Target, a MORN repeat variant from Streptomyces: MRIDYEDSYLDDDMRVHYEDELFTGEVVHRDNAGRVIAEISYVEGVPSGPQAEWYSDGTKKNEGQATFGLAVGDWRKWHPNGQLAEHSVFSPQGRRTHRRRWDKDGNLTEDKSFAS

Starting binder, a 122-residue nanobody (VHH): EVQLVESGGRLVRTGGSLRLSCAASGFSISDFEMGWFRQAPGKEREVVAAIRPLTGTTWHADSVKGRFTISRDNAKNTVYLQMNSLKPEDTAVYYCFAKALFVSRGERLAYWGQGTQVTVSS

The two are predicted to dock like this:
């Protein structure tokens, strides 16, 4: 099920509801021109599954996935020009283990390992 | 690192007005759903107002609608809660919260500060 974020609301535990129930499905965020700029998967009102964000011109900005509120696996961000800006790796427990960053010309500017 | 610092809470009379401020650092408030919740002794917390991420659309709980107004100033990275027509039942500690749009920003779904005490006397 795919809904607009504007039709949803937060409960007192900050979980997402739709039509008075905890939401399971995809939530879409739109800009003022009606273009989709983010899509986030939820299970029982908590982020779980794919997440993506786009610049207003449709170029990808951010992409990854969650398991019950925790970032897992590969996460990528891009500059507006389409160059990869960041690649992070998260453990199954939601801890960042690596992060690489590049400038807009594709030059590596950070390559860091994290102790869990 | 994410930090939220609430201020402006004090003792006011019934019918009075008060403006709370929440200074954010370590992130841009435009990337987060920003809001306020309150908790009185012996009661469950209550989210009273929020500003949705990206669009900036606001909402207010029925208990405060027409009396409280949430707003933000992105240039100052600050969120406000204007509270008018205050009642004794508004007495609580007020917390500013930030809810990340994407989980990759940190371990927690939401962050809040130390809170600021609002007391409304009869």
């Amino acid at each position: 099920m795919r809904i607009d974020y504007e039709d949803s609301y937060l409960d007192d535990d900050m979980r997402v509801h739709y039509e008075d129930e905890l939401f399971t499905g995809e939530v879409v965020h739109r800009d003022n021109a009606g273009r989709v700029i983010a899509e986030i998967s939820y299970v029982e009102g908590v982020p779980s599954g794919p997440q993506a964000e786009w610049y207003s011109d449709g170029t990808k900005k951010n992409e990854g996935q969650a398991t019950f509120g925790l970032a897992v696996g590969d996460w990528r961000k891009w500059h507006p020009n389409g160059q990869l800006a960041e690649h992070s790796v998260f453990s199954p427990q939601g801890r960042r283990t690596h992060r690489r960053r590049w400038d807009k010309d594709g030059n590596l500017t950070e390559d860091k390992s994290f102790a869990s | 690192e994410v930090q939220l610092v609430e201020s402006g809470g004090r003792l006011v009379r019934t019918g009075g007005s008060l403006r709370l401020s929440c200074a954010a650092s370590g992130f841009s408030i435009s990337d987060f759903e920003m809001g306020w919740f309150r908790q009185a002794p012996g009661k469950e917390r209550e989210v009273v107002a929020a500003i949705r991420p990206l669009t900036g659309t606001t909402w207010h709980a029925d208990s405060v609608k027409g009396r409280f107004t949430i707003s933000r100033d992105n240039a100052k990275n600050t969120v406000y809660l204007q509270m008018n027509s205050l009642k004794p039942e508004d007495t609580a500690v007020y917390y500013c919260f930030a809810k990340a749009l994407f989980v990759s920003r940190g371990e927690r779904l939401a962050y809040w500060g130390q809170g600021t005490q609002v007391t409304v006397s009869s």

The site spans several target strands and their adjoining loops. At one end, CDR1 and CDR2 of the binder meet a helical segment bearing target Tyr5 and Glu6, while framework residues lie against target Asp12, Asp13 and Met14. CDR3 runs from there across target His29 and Ile40 to Trp75 and Phe90. All structures and binding outcomes here are in silico predictions, not measurements.

Numbering is sequential along each chain and follows no antibody scheme. Every substitution is in the binder, and each candidate is made from and compared with the reference, the best design so far.

S104R replaces a CDR3 serine that rests against target Trp75 and Phe90. With this substitution, the binder is predicted to hold the target less firmly. No reliable pose emerges, but a long cationic side chain may be unwelcome so near target Arg96.

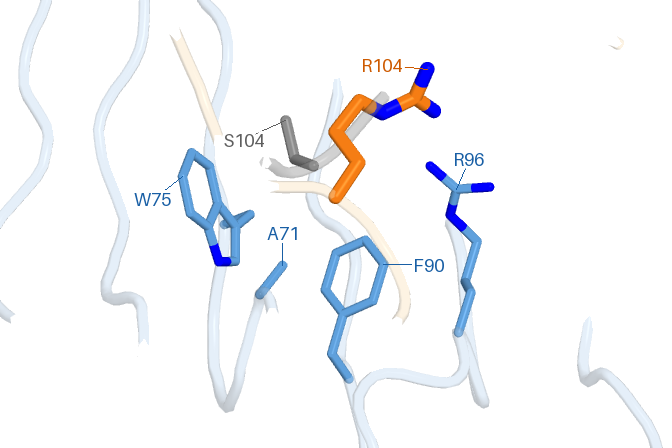
S104R beside target Trp75, Phe90 and Arg96, with the old side chain in gray, the new one in orange and target residues in blue. Each close-up shows one of several predicted models, with close polar atoms joined by dashes; the text follows the consensus of the predictions, so the two can differ.

F97A and S104Y together change CDR3 Phe97, which contacts target Met14, and the serine beside target Trp75 and Phe90. The pair weakens predicted binding. The binder cannot be placed with confidence, and this candidate alone does not show which substitution is responsible.

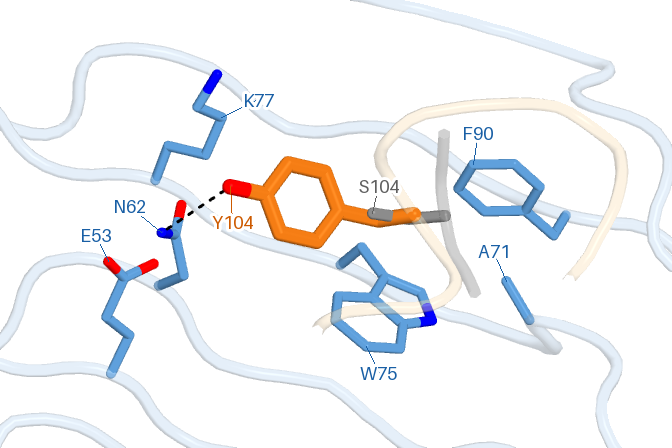
S104Y with target Asn62, Trp75, Lys77 and Phe90.

E33R reverses the charge of a CDR1 glutamate that hydrogen-bonds to target Tyr5 and touches target Leu10. Its effect is to weaken the modelled interaction. The new contacts are uncertain; a plausible cause is that arginine cannot accept a hydrogen bond from the tyrosine hydroxyl as a carboxylate can.

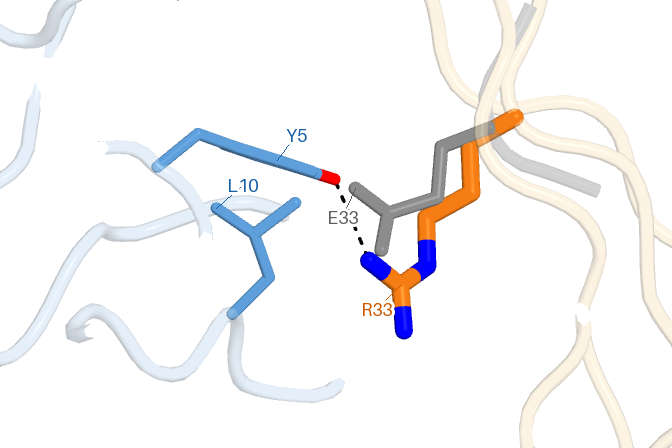
E33R with target Tyr5 and Leu10.

R52W replaces a CDR2 arginine that lies against target Tyr5, forms a salt bridge with target Glu6 and hydrogen-bonds to the backbone of target Ser8. Predicted affinity is compromised. There is no dependable pose, though the rigid indole may be too bulky for this position.

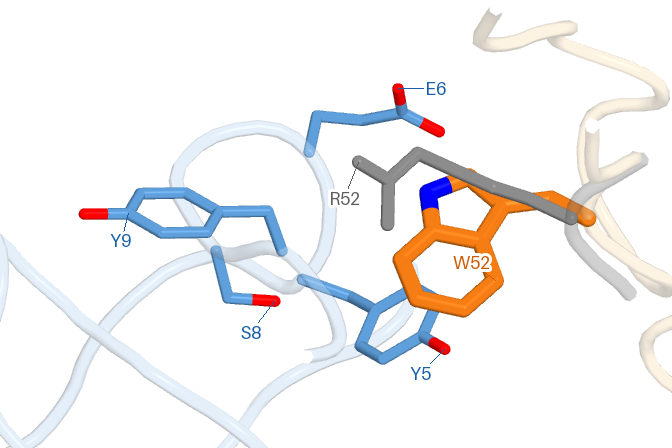
R52W laid onto the earlier design's pose, with target Tyr5, Glu6, Ser8 and Tyr9.

R105L changes a CDR3 arginine that has no consistent contact with the target. With leucine there, the binder is expected to hold the target more firmly, and this candidate becomes the reference. Leu105 only grazes target Lys77, while binder Val103 gains a backbone hydrogen bond to target Gln51. Removing a positive charge near the lysine may let the loop settle more closely.

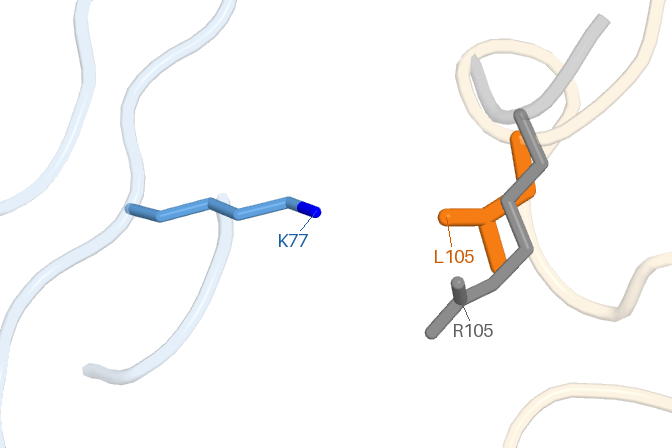
R105L with target Lys77.

A110S adds a hydroxyl to a CDR3 alanine that sits against target Met14. This substitution weakens computed binding. The complex is not confidently modelled, but a polar group is probably a poor partner for the nonpolar methionine side chain.

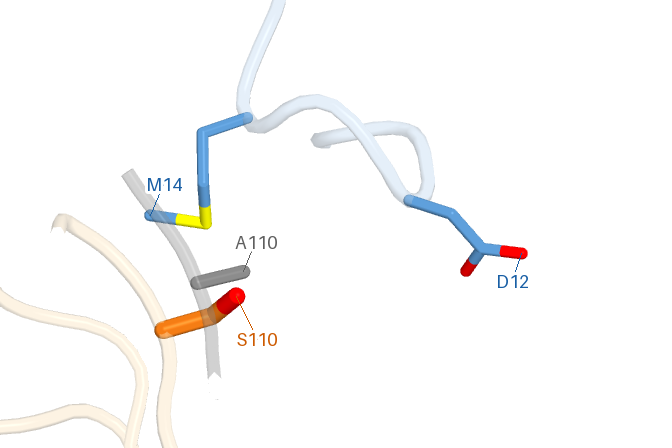
A110S with target Asp12 and Met14.

R52D and F102I alter two loops at once. Binder Arg52 contacts target Tyr5 and Glu6, and binder Phe102 covers target Ala38, Ile40, Gln51, Ala52, Glu53 and Trp75. Together the substitutions strengthen the predicted interaction, and both join R105L in the reference.

Asp52 stays against target Tyr5 and trades the salt bridge for packing and a hydrogen bond with target His29. Ile102 keeps only target Glu53 and Trp75. Elsewhere, binder Val47 reaches target Leu10, binder Leu101 gains a backbone hydrogen bond to target Gln51, and binder Leu54 leaves target Ile37. The contacts suggest that the aspartate supplies the gain, although this comparison cannot separate the two changes.

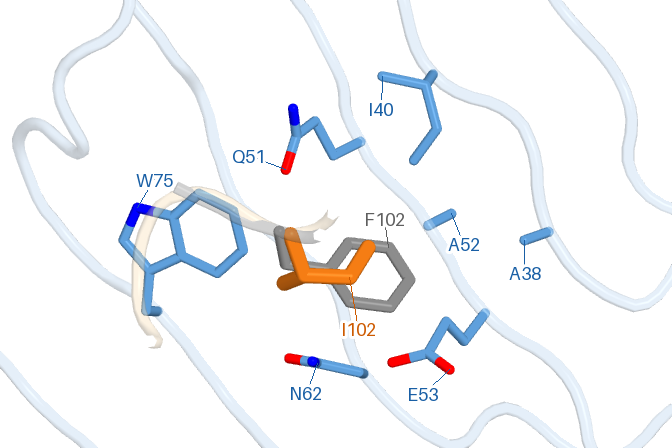
F102I with target Ile40, Gln51, Ala52, Glu53 and Trp75.

L101F enlarges a CDR3 leucine that lies on target His29 and Ile40 and bonds through its backbone to target Gln51. Predicted affinity is severely compromised. No trustworthy pose results; the space over these strands may accommodate a branched aliphatic group but not a phenyl ring.

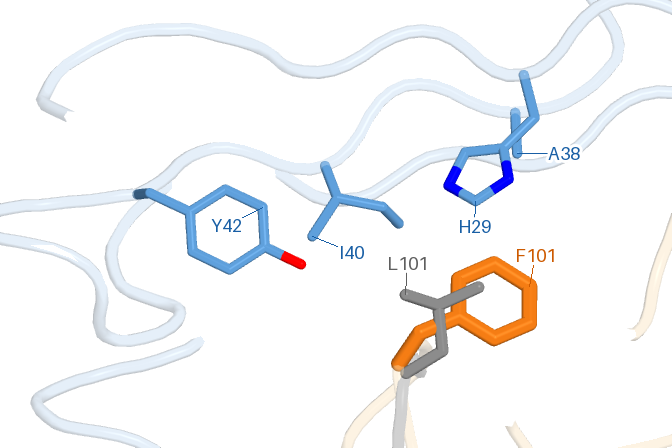
L101F with target His29, Ala38, Ile40 and Tyr42.

D52M replaces the aspartate that touches target Tyr5 and hydrogen-bonds to target His29. With methionine, the modelled binder holds the target far less firmly. Met52 retains only the tyrosine contact. Binder Leu54 also leaves target His29, binder Lys99 leaves target Met14, and the backbone bond from binder Leu101 is lost. New contacts from binder Thr55 to target Asp31 and from Leu101 to target Ala38 do not compensate. A long, nonpolar side chain appears to unsettle the fit around the histidine.

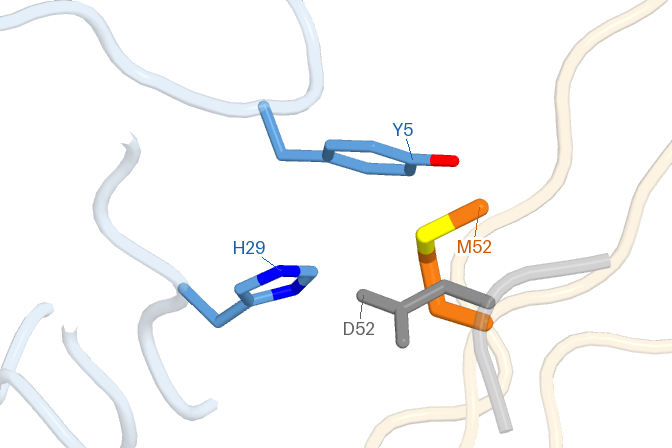
D52M with target Tyr5 and His29.

T55D and E107K change a CDR2 threonine that brushes target Arg30 and Ile37 and a CDR3 glutamate with no persistent target contact. The combination greatly weakens predicted binding and leaves the pose uncertain. Asp55 might be repelled by nearby target Asp31, but the charge reversal at binder position 107 could equally be responsible.

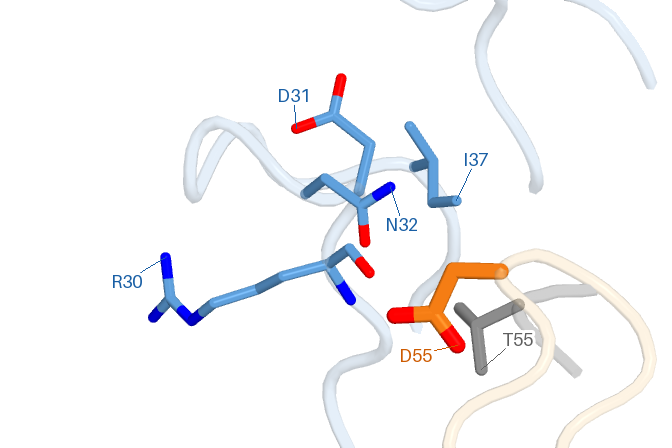
T55D with target Arg30, Asp31, Asn32 and Ile37.

E33L puts a nonpolar side chain in place of the glutamate bonded to target Tyr5. The result is a much weaker computed interaction. Leu33 makes only glancing contact with target Tyr5 and Leu10, binder Asp52 loses its hydrogen bond to target His29, and binder Val47 leaves target Leu10. Although binder Lys99 gains a bond to the target Met14 backbone and binder Ile102 reaches target Ile40, the glutamate seems necessary to keep this end of the interface aligned.

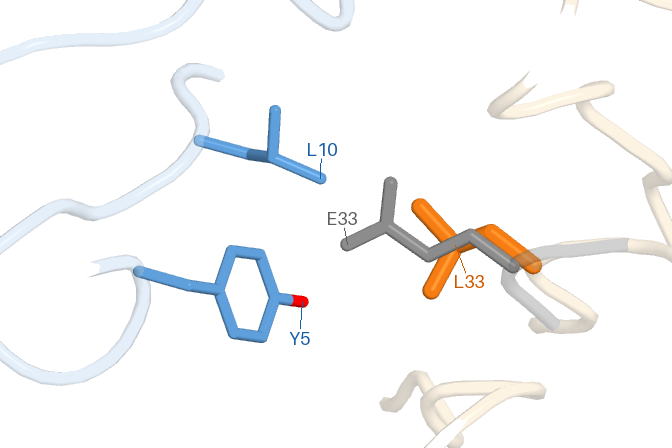
E33L with target Tyr5 and Leu10.

L54W and I102V enlarge a CDR2 leucine resting on target His29 and shorten the isoleucine on target Glu53 and Trp75. Expected affinity falls sharply. Trp54 spreads across target His29, Ile37, Ala38, Ile40 and Glu53, hydrogen-bonding to the last, while Val102 touches target Gly69 and Trp75. These extensive contacts do not explain the loss, and neither substitution can be singled out.

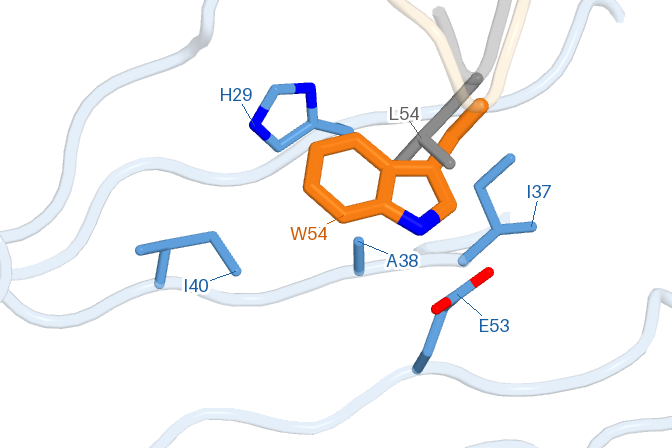
L54W with target His29, Ile37, Ala38, Ile40 and Glu53.

D52E lengthens by one methylene the aspartate that contacts target Tyr5 and His29. With glutamate, the binder is predicted to hold the target less firmly. Glu52 keeps both partners and the hydrogen bond to the histidine, and binder Leu54 regains target Ile37. However, binder Val47 and Lys99 lose their packing on target Leu10 and Met14, respectively, and binder Leu101 loses its backbone bond. Accommodating the longer side chain probably shifts the binder.

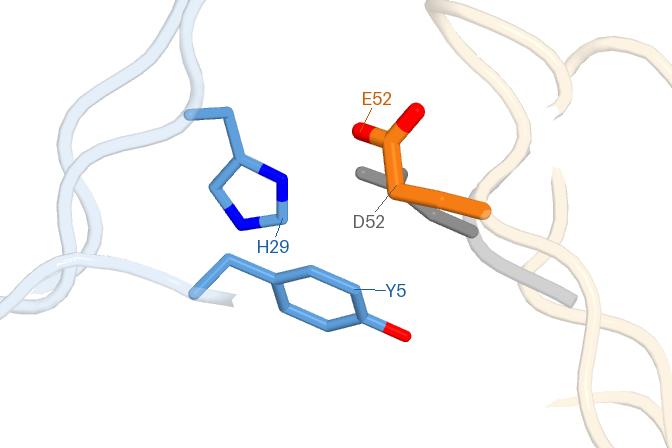
D52E with target Tyr5 and His29.

E33H offers target Tyr5 an imidazole in place of its carboxylate partner. This change greatly weakens modelled binding, and no reliable pose is obtained. Histidine can form hydrogen bonds, so the result, taken with those for arginine and leucine, suggests that the reach or charge of glutamate also matters.

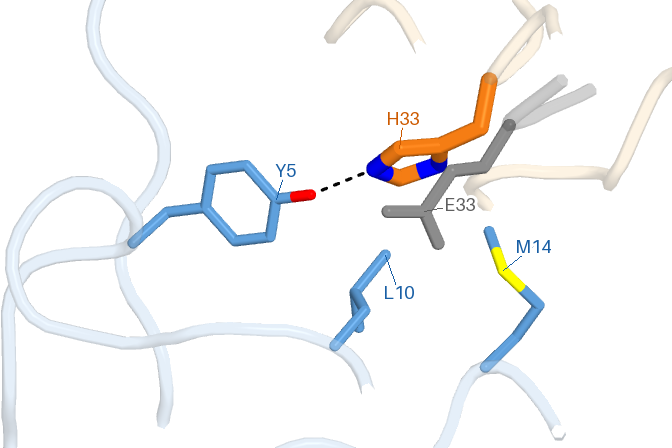
E33H with target Tyr5, Leu10 and Met14.

I102F returns phenylalanine to the position where isoleucine touches target Glu53 and Trp75. It strengthens the predicted interaction, and the candidate becomes the reference. The ring adds target Ile40, Gln51 and Ala52, apparently covering the strand surface better. Binder Val47 and Ala110 gain contact with target Met14, binder Lys99 exchanges packing on that residue for a hydrogen bond to its backbone, and binder Leu101 gives up its backbone bond.

This design differs from the earlier R105L reference only by R52D. The aspartate therefore accounts for the predicted gain of the R52D and F102I pair, in which the isoleucine is a cost.

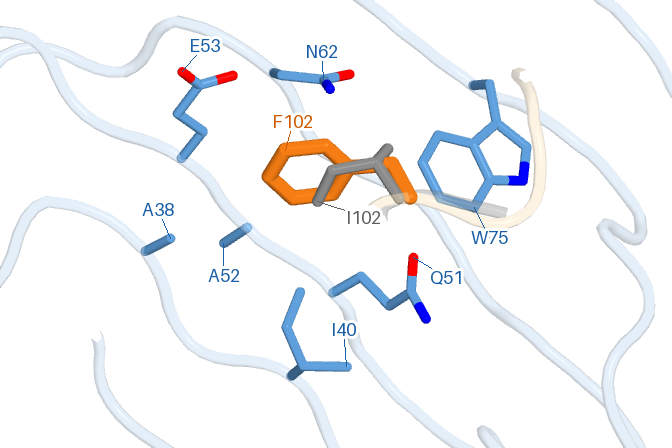
I102F with target Ile40, Gln51, Ala52, Glu53 and Trp75.

V103L and S104K change adjacent CDR3 residues. Val103 nestles among target Pro47, Gln51, Ala66, Gly69, Leu70, Ala71 and Trp75, while Ser104 lies on target Trp75 and Phe90; their backbones bond to target Gln51 and Arg96, respectively. With both substitutions, the binder is expected to hold the target far less firmly. Leu103 touches only target Gly69 and Lys104 finds no stable partner, although binder Leu105 now reaches target Arg95. Leucine may overfill the pocket, lysine may be repelled by nearby basic residues, or both may displace the loop.

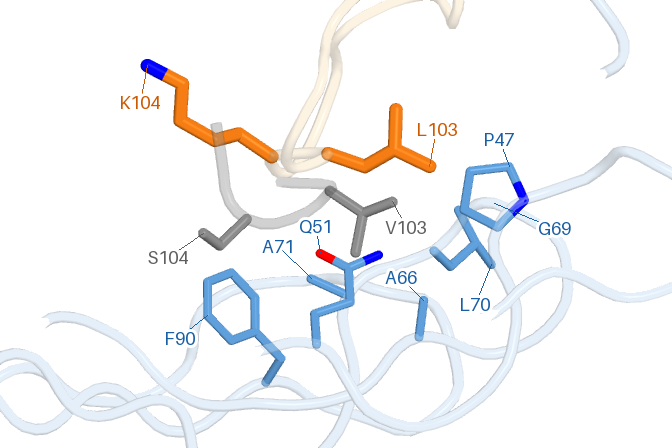
V103L and S104K with target Pro47, Gln51, Gly69, Ala71 and Phe90.

S104Y, on its own, replaces the serine that contacts target Trp75, Phe90 and Arg96. It leaves predicted binding about as it is, and the reference keeps serine. Tyr104 retains both aromatic partners, reaches target Lys77 and hydrogen-bonds to target Asn62, but lacks the backbone bond to target Arg96. The position evidently has room for a ring, and the gains and losses may cancel.

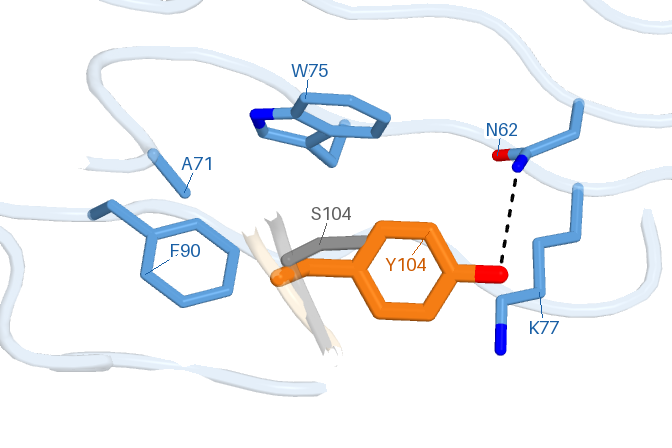
S104Y with target Asn62, Trp75, Lys77 and Phe90.

D52S and T55V replace the aspartate bonded to target Tyr5 and His29 and the threonine that skims target Arg30 and Ile37. The computed interaction is essentially unchanged, and neither substitution is carried forward. Ser52 touches only target Tyr5, and Val55 meets target Asp31. Binder Phe37 and Val47 leave target Met14 as binder Lys99 packs against it again, and binder Leu54 regains target Ile37. The hydrogen bond to the histidine thus appears dispensable here, either because a small polar residue suffices or because the valine compensates.

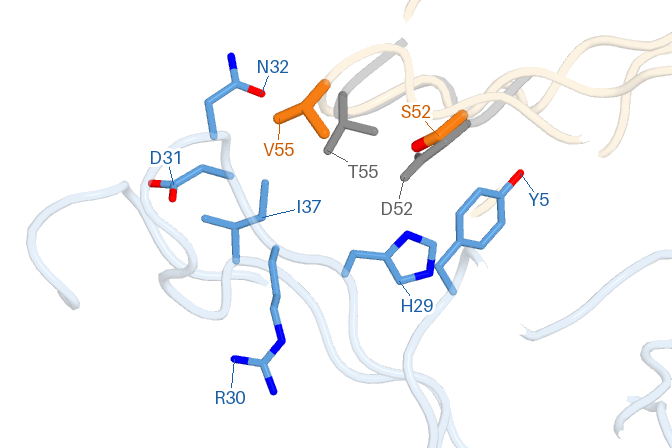
D52S and T55V with target Tyr5, His29, Arg30, Asp31 and Ile37.

F97A and S104Y are paired on the current reference, where binder Phe97 contacts target Leu10 and Met14 and binder Ser104 contacts target Trp75, Phe90 and Arg96. Predicted affinity is severely compromised, and the binder has no well-defined pose. Because S104Y alone is about neutral in this background, the loss points to F97A, which probably leaves a cavity beside the two nonpolar target residues.

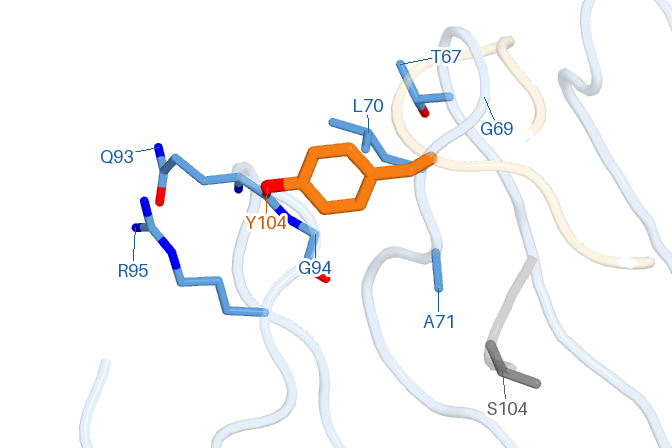
S104Y laid onto the earlier design's pose, with target Gly69, Leu70, Ala71 and Arg95.

The best design overall carries R52D and R105L and is predicted, with a confidently modelled interface, to bind far better than the starting nanobody.

Final sequence: EVQLVESGGRLVRTGGSLRLSCAASGFSISDFEMGWFRQAPGKEREVVAAIDPLTGTTWHADSVKGRFTISRDNAKNTVYLQMNSLKPEDTAVYYCFAKALFVSLGERLAYWGQGTQVTVSS

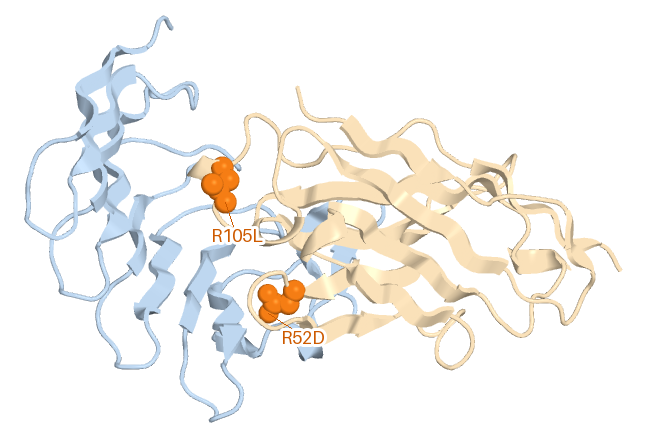
The whole final complex, with the target in pale blue, the binder in pale orange and the side chains that differ from the start as orange spheres.

The predictions favor a binder that meets target Tyr5 and His29 with polar side chains of suitable length. At binder position 33, glutamate is preferred to arginine, leucine and histidine. Position 52 favors a short polar residue, with aspartate ahead of glutamate, methionine and arginine, and serine tolerated alongside T55V; tryptophan is disfavored there. Around target Leu10 and Met14, the models favor nonpolar packing from binder Phe97 and Ala110, supported by framework Phe37 and Val47, with binder Arg45 pairing with target Asp13. Those framework residues are not varied, so their roles rest on modelled contacts alone.

Along the strands toward target Trp75, the predictions favor a closely fitted hydrophobic CDR3: leucine at 101, phenylalanine at 102 and probably a compact valine at 103, which is changed only as part of a pair. Serine or tyrosine serves at 104, and leucine is preferred to arginine at 105. The models argue against a phenyl ring at 101, positive charge at 104 or 105, a hydroxyl at 110 and truncation at 97, and they show that a side chain can touch more of the target without the design's predicted binding improving.